The target is the bacterial enzyme (4S)-4-hydroxy-5-phosphonooxypentane-2,3-dione isomerase.

Target sequence: MYVTCVYVWVKPENVNDFIQASLENHNYSAKEPGNLRFDVLQSNNDPIQFLLYEAYDSLEAAAAHKQTPHYLRWKETVAPWMAKPREGIPYRALAPQIPLS

Starting nanobody, numbered sequentially rather than by an antibody scheme: QVKLQESGGGLVQPGESLTLSCAVSVRLFDNINLGWYRQAPGKQREMVASIYGLDATVYLDSVKGRFTVSRDNTKNTVKLQMNSLKPEDTAIYYCNALRLLGRGYATYWGQGTQVTVSS

Backbone model:
């Protein structure tokens, strides 16, 4: 299981835009071969802060995500809305061990 | 379908205050993001103030400290208190709702209310 947490900081004027673009990216990403989760989370404390929780069954499936048309479109679309560069940090999943299905 | 109806616009002098109100046709659960946008002649529509979740707010930098957005869940209304108004605040103000539908969303706009601050 390959997990990446992507930390995002969005310009205040673009929070609504980012939500919409990221929900569309979620819908396509959740249907990718080997995708286990693709959660879009917004901080309750600071609405400009988001966490994308991305889980794939293999490193190869996670790498394939970055070659998809929906990811490339999302990346280009959200770039001008970033308050600072996103941070993608890989994690080892210790718990829970999520069943596939 | 969500319906949004703005009220409270008008003509004011610099330094004066206005309160905009938006009636929302559905209950204001935490799955609906609410906000105010404005559009001045010849400019693109811009976010002014928005509420996410229960009470987390964001503001356009130029209105921060002067404008306050709030929601009243018992009256199904969203308000924008605009203090210390300036001529550059002159615009049509629109109420906006983004309703989260699990894997989808729907966006709704009011018809707008004119705010004019004399120069």
């Amino acid at each position: 299981m390959y997990v990446t947490c992507v930390y995002v900081w969005v310009k205040p004027e673009n929070v609504n835009d980012f939500i919409q673009a990221s929900l569309e990216n979620h819908n396509y990403s959740a249907k990718e071969p080997g995708n286990l989760r693709f959660d879009v989370l917004q901080s309750n404390n600071d609405p400009i802060q988001f966490l994308l929780y991305e889980a794939y069954d293999s490193l190869e499936a996670a790498a394939a995500h970055k070659q998809t048309p929906h990811y490339l479109r999302w990346k280009e679309t959200v770039a001008p809305w970033m308050a600072k560069p996103r941070e993608g940090i890989p994690y080892r999943a210790l718990a829970p061990q999520i069943p596939l299905s | 379908q969500v319906k949004l109806q703005e009220s409270g616009g008008g003509l004011v002098q610099p330094g004066e205050s206005l309160t905009l109100s938006c009636a929302v046709s559905v209950r204001l659960f935490d799955n609906i993001n609410l906000g105010w946008y404005r559009q001045a002649p010849g400019k693109q529509r811009e976010m002014v103030a928005s509420i996410y979740g229960l009470d987390a707010t964001v503001y356009l930098d130029s209105v921060k400290g002067r404008f306050t957005v709030s929601r009243d869940n018992t009256k199904n209304t969203v308000k924008l208190q605009m203090n210390s108004l300036k001529p550059e605040d002159t615009a049509i103000y629109y109420c906006n709702a983004l309703r989260l539908l699990g894997r989808g969303y729907a966006t709704y706009w009011g018809q707008g209310t004119q705010v004019t601050v004399s120069s």

All structures and binding effects here are predictions from modelled interfaces, not measurements.

## Trial 1: L100Y

Leu100 in the binder's CDR3 grazes Ile19 and Leu23 on a target helix. With L100Y, the design ranks far lower than its parent sequence, the best design so far. No reliable binding pose emerges, possibly because the rigid, polar-tipped ring fits poorly against these aliphatic side chains.

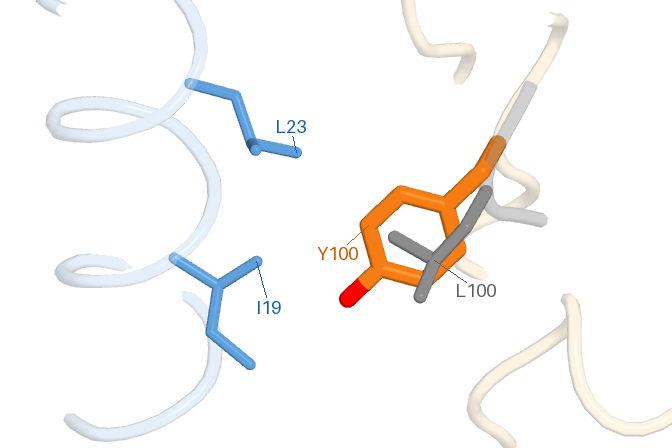
L100Y beside target Ile19 and Leu23, with the old side chain in gray, the new one in orange and target residues in blue. Here and below, any dashes link polar atoms that lie close in one sampled model; the description keeps to bonds found in a majority of the models.

## Trial 2: N33I/V58I

Asn33 in CDR1 lightly touches target Asn16 and Ile19, while Val58 in CDR2 rests on target Pro47. Predicted binding is much weaker for N33I/V58I, and the pose is uncertain. Either losing a polar group near target Asn16 or adding bulk against the proline could be responsible.

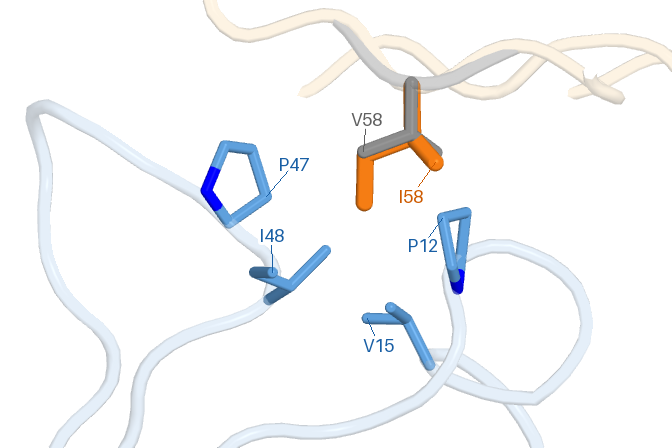
V58I overlaid on the parent's pose, with target Pro12, Val15, Pro47 and Ile48.

## Trial 3: Y52V/L100R

Tyr52 in CDR2 lies against target Val15, Ile19, Gln42 and Pro47 and hydrogen-bonds to the backbone of target Asn16; binder Leu100 brushes target Ile19 and Leu23. Y52V/L100R is predicted to bind far worse, with no dependable pose. Valine lacks tyrosine's reach and hydroxyl, and arginine brings charge to a nonpolar patch, so both mutations are plausible causes.

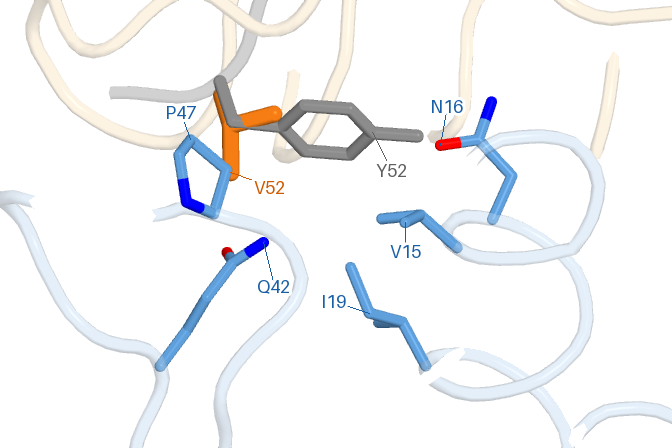
Y52V with target Val15, Asn16, Ile19, Gln42 and Pro47.

## Trial 4: A56G/V58S/Y59L

In CDR2, Ala56 and Val58 sit against target Pro47, and Tyr59 just reaches target Pro12. The modelled interface deteriorates sharply with A56G/V58S/Y59L, and the binder cannot be placed with confidence. Glycine and serine would remove nonpolar surface from beside the proline, although no mutation can be singled out.

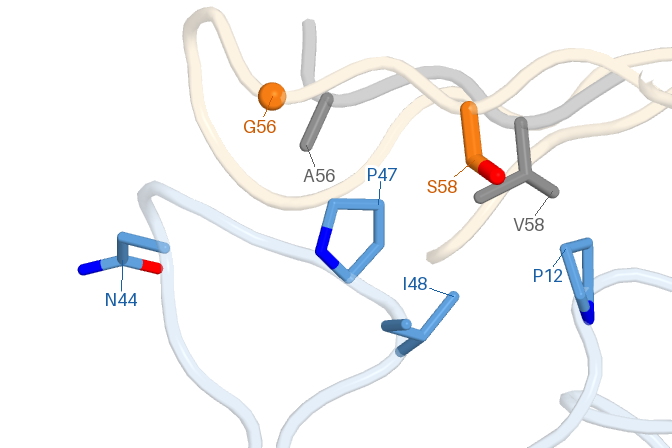
V58S and A56G with target Pro12, Asn44, Pro47 and Ile48.

## Trial 5: Y52W/T57I

Binder Tyr52 fits among target Val15, Ile19, Gln42 and Pro47 and bonds to the target's Asn16 backbone, while Thr57 in CDR2 skims target Pro47. Y52W/T57I ranks much lower and gives no trustworthy pose. Tryptophan may be too wide for the tyrosine's site, but the isoleucine could also contribute.

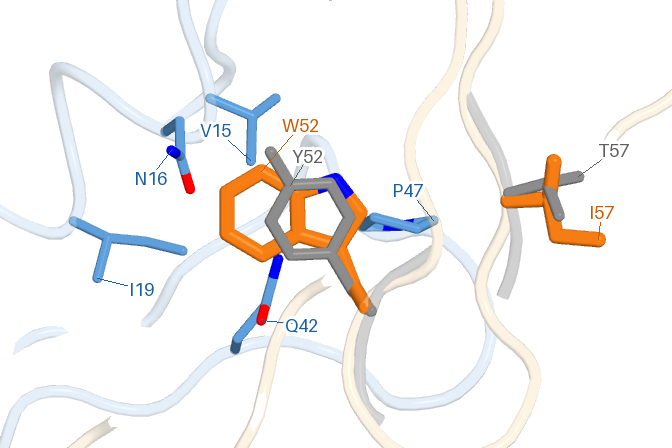
Y52W and T57I overlaid on the parent's pose, with target Val15, Asn16, Ile19, Gln42 and Pro47.

## Trial 6: Y105D

Tyr105 in CDR3 covers Gln20, Leu23 and Glu24 on the target helix and hydrogen-bonds to that glutamate. Predicted affinity is far lower with Y105D, and the pose is unresolved. Aspartate probably gives up the nonpolar packing while placing a negative charge near the target's own.

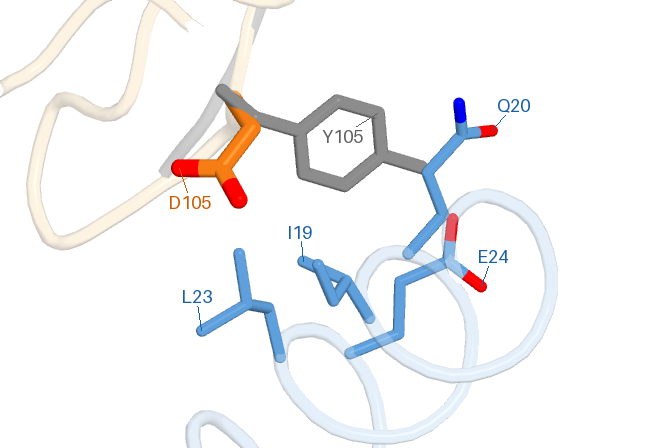
Y105D overlaid on the parent's pose, with target Ile19, Gln20, Leu23 and Glu24.

## Trial 7: V58M

Binder Val58 contacts the ring of target Pro47. The V58M variant is predicted to bind worse, and its placement is uncertain. Methionine is also hydrophobic, so its length and flexibility are the likelier problem at a site that seems to suit a compact side chain.

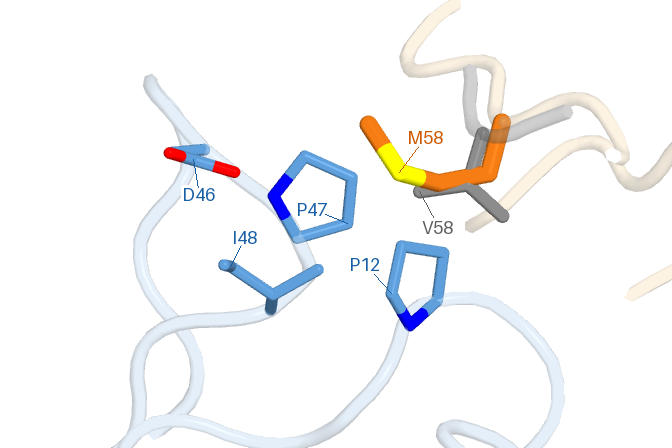
V58M with target Pro12, Asp46, Pro47 and Ile48.

## Trial 8: Y105F

Y105F removes the hydroxyl from binder Tyr105, which lies over target Gln20, Leu23 and Glu24 and hydrogen-bonds to the glutamate. The design ranks about level with the parent sequence, which is kept. Phenylalanine still packs against target Gln20 and Leu23 but loses the Glu24 contacts, suggesting that nonpolar coverage matters more than the hydrogen bond.

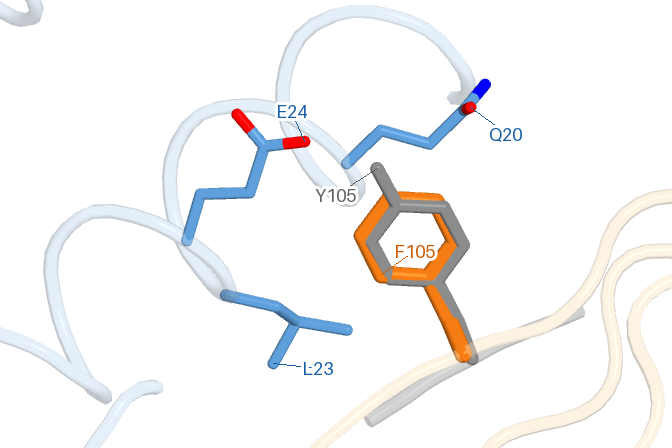
Y105F with target Gln20, Leu23 and Glu24.

## Trial 9: L98Q/R103K/Y105L

In CDR3, Leu98 rests on target Asn16, Ile19 and Gln20, the Arg103 backbone hydrogen-bonds to target Asn27, and Tyr105 spans target Gln20, Leu23 and Glu24. L98Q/R103K/Y105L leaves predicted binding essentially unchanged, and the parent sequence stays.

Binder Gln98 packs only against target Asn16 and bonds to its backbone, while binder Tyr52 loses its bond to that backbone. Lys103 keeps the main-chain bond to target Asn27, and Leu105 still covers target Gln20 and Leu23. Position 105 apparently need not be aromatic, though gains and losses may cancel here.

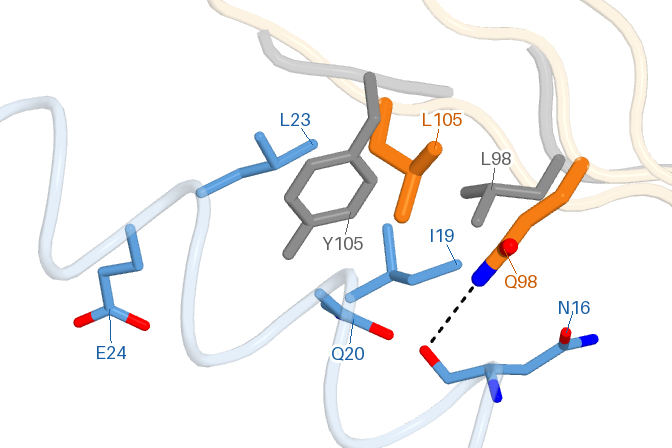
Y105L and L98Q with target Asn16, Ile19, Gln20, Leu23 and Glu24.

## Trial 10: N33K

Binder Asn33 makes glancing contact with target Asn16 and Ile19. With N33K, predicted affinity is much lower and no convincing pose is found. A long, charged lysine may be hard to accommodate so close to the target helix.

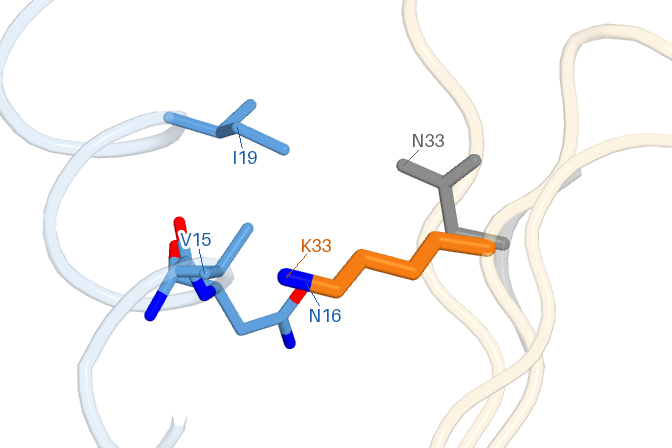
N33K overlaid on the parent's pose, with target Val15, Asn16 and Ile19.

## Trial 11: L100I/T107N

Both sites are in CDR3: Leu100 grazes target Ile19 and Leu23, and Thr107 hydrogen-bonds to target Gln20. The modelled interface improves, and L100I/T107N becomes the parent sequence.

Ile100 keeps the light contacts, while Asn107 only brushes target Gln20. Elsewhere, binder Asn33 gains a hydrogen bond to target Asn16, binder Val58 reaches target Pro12, and binder Tyr52 loses its bond to the Asn16 backbone. A subtle reseating may explain the gain, but neither mutation can be credited alone.

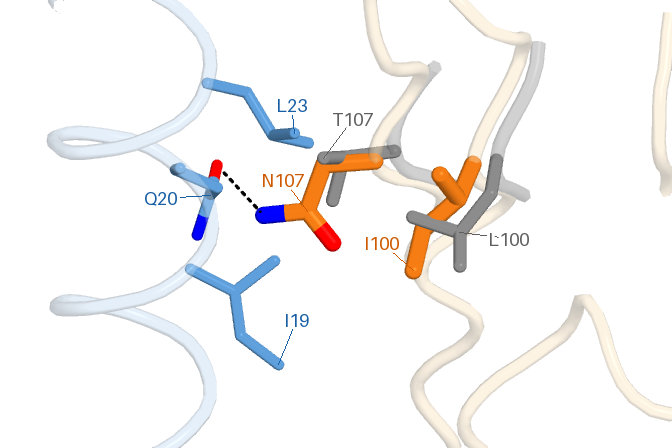
L100I and T107N with target Ile19, Gln20 and Leu23.

## Trial 12: V58W

Binder Val58 now contacts both Pro12 and Pro47 in the target's loops. V58W ranks far below the parent sequence and yields no reliable pose. Together with the methionine result, this suggests little room for a large side chain beside the prolines.

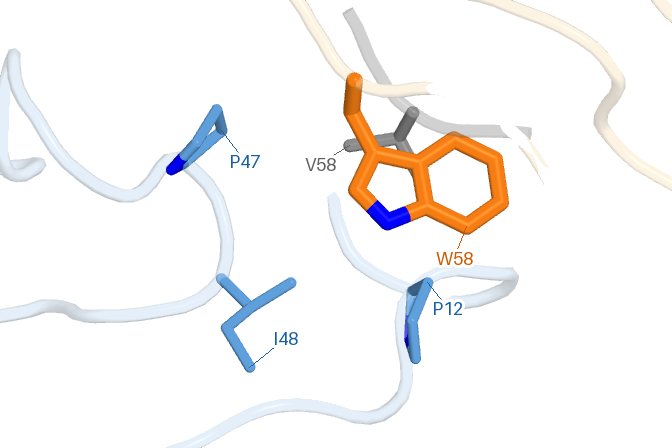
V58W with target Pro12, Pro47 and Ile48.

## Trial 13: G102Y

Gly102 in CDR3 has no persistent contact with the target. Predicted binding is stronger with G102Y, which is carried forward.

The tyrosine makes no lasting contact either. Binder Tyr52 gains a hydrogen bond to target Asn16 as binder Asn33 loses its own, and binder Val58 no longer packs against target Pro12. Replacing glycine may restrict the loop to a useful shape, but the contacts offer no direct explanation.

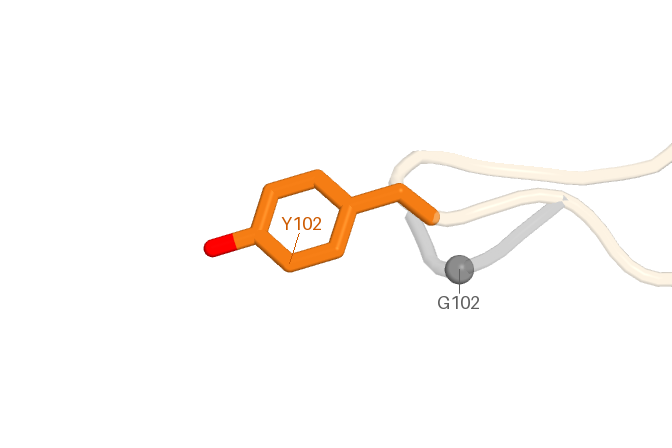
G102Y, with no target residue close enough to be drawn.

## Trial 14: T57I/N107G

Binder Thr57 skims target Pro47, and binder Asn107 lightly touches target Gln20. T57I/N107G is predicted to bind much worse. Ile57 remains at the edge of the proline, Gly107 loses touch with the target, and framework Met47 of the binder stops packing against target Pro12. These small changes hardly explain so large a drop. T57I also appears in the low-ranking trial 5, but is never tested alone.

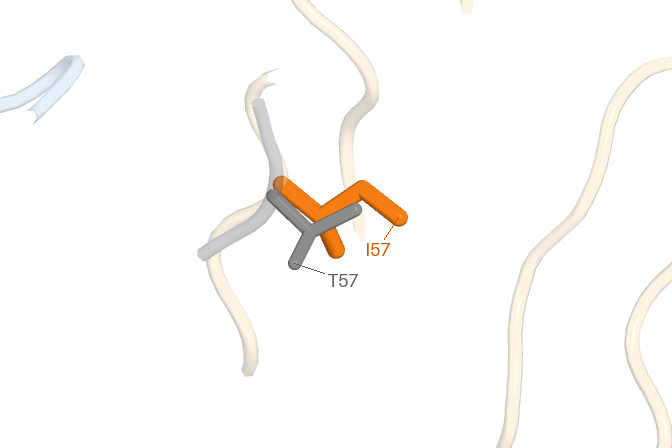
T57I, with no target residue near enough to be shown.

## Trial 15: Y52L/I100G

Binder Tyr52 contacts target Val15, Asn16, Ile19, Gln42 and Pro47 and hydrogen-bonds to Asn16, while binder Ile100 now rests on target Leu23. With Y52L/I100G, the modelled interface deteriorates severely, leaving no dependable pose. Leucine cannot supply the hydrogen bond and glycine has no side chain to pack, so either loss could matter.

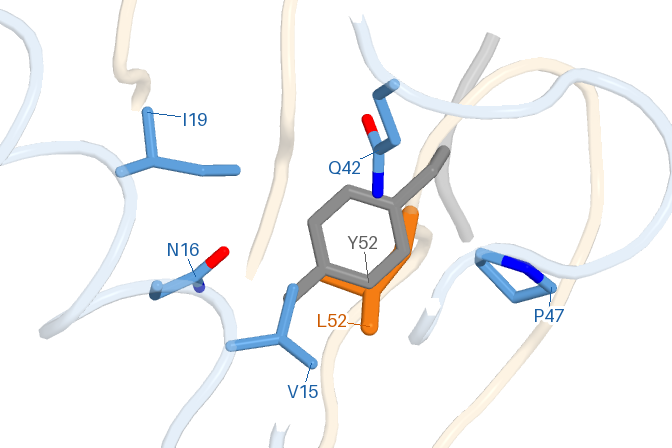
Y52L with target Val15, Asn16, Ile19, Gln42 and Pro47.

## Trial 16: N33G/G104P

Binder Asn33 brushes target Asn16 and Ile19, and Gly104 in CDR3 brushes target Leu23 and Asn27. Predicted affinity is lower for N33G/G104P. Neither new residue holds a contact, and binder Tyr52 stops packing against target Asn16, although binder Val58 regains target Pro12. Removing the asparagine may leave a gap, or proline may distort CDR3.

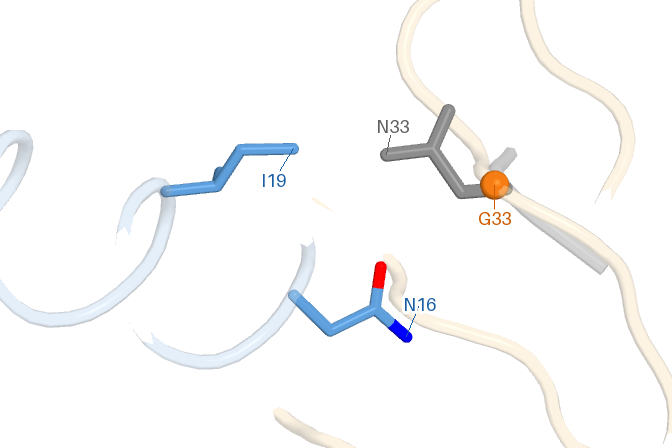
N33G with target Asn16 and Ile19.

## Trial 17: R103Q

Binder Arg103 now only grazes target Asn27. R103Q makes no appreciable difference to predicted binding and is not adopted. Glutamine keeps the same faint contact, so the positive charge seems dispensable.

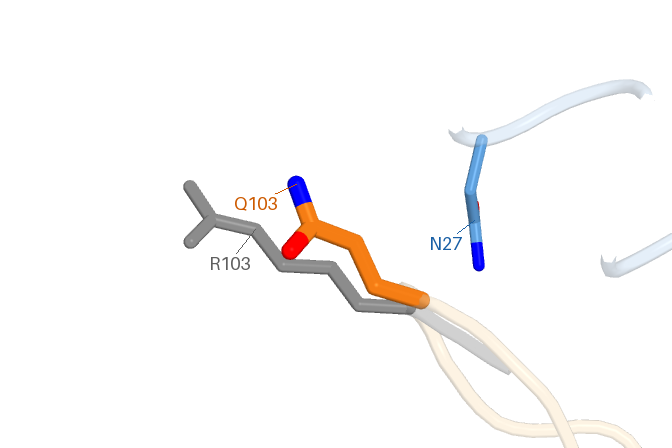
R103Q with target Asn27.

## Trial 18: L28I/D55G/R99E

Leu28 in CDR1, Asp55 in CDR2 and Arg99 in CDR3 all lack sustained contact with the target. L28I/D55G/R99E ranks higher and replaces the parent sequence. The new residues also stay off the target, but binder Leu54 now packs against target Asn44. Gly55 might let CDR2 turn closer, though the three mutations cannot be separated.

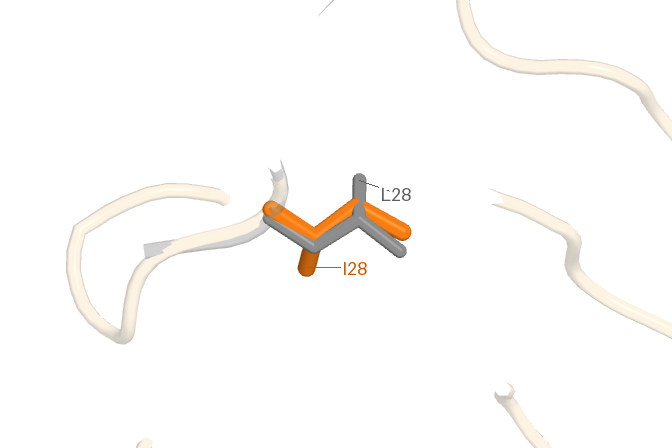
L28I, with no target residue within drawing range.

## The resulting design

The best design carries L28I/D55G/R99E/L100I/G102Y/T107N and ranks far higher than the start. Its predicted interface is of moderate confidence.

Final sequence: QVKLQESGGGLVQPGESLTLSCAVSVRIFDNINLGWYRQAPGKQREMVASIYGLGATVYLDSVKGRFTVSRDNTKNTVKLQMNSLKPEDTAIYYCNALEILYRGYANYWGQGTQVTVSS

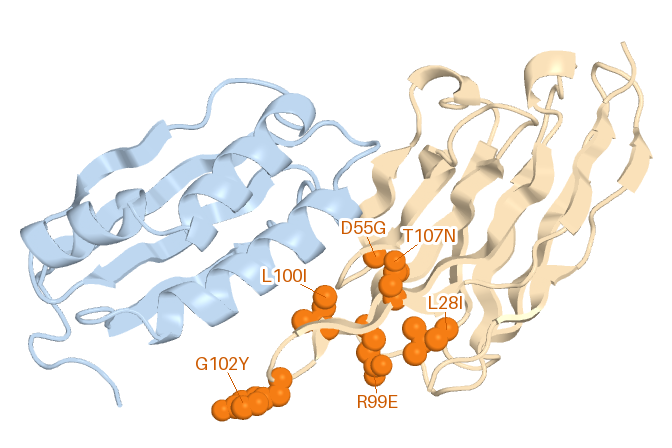
The whole final complex, with the target in pale blue, the binder in pale orange and side chains that differ from the start as orange spheres.

## What the predictions favor

The modelled binder covers the target helix around Asn16 to Glu24 and the neighboring loops. Tyr52 bridges that helix and target Pro47, and the predictions favor keeping it: every replacement ranks far lower, though always alongside another mutation. Target Asn16 appears to want polar partners, taking hydrogen bonds from binder Tyr37, Tyr52 and Asn96 in the final model. Nearby, binder position 33 does best as asparagine among the residues tried.

Along the helix, binder Leu98 packs against target Asn16, Ile19 and Gln20, though glutamine is tolerated in one combination. Target Leu23 appears to want hydrophobic partners: leucine or isoleucine at binder position 100, and tyrosine, phenylalanine or leucine at 105. At the loops, the predictions favor compact, nonpolar Ala56 and Val58 against target Pro47, with binder Met47 on target Pro12 and Glu13 and binder Leu54 on target Asn44.

The predictions argue against bulk at binder position 58, tyrosine at 100, lysine at 33 and aspartate at 105. They favor preserving the central contacts and varying the surrounding loop positions, where the retained mutations lie.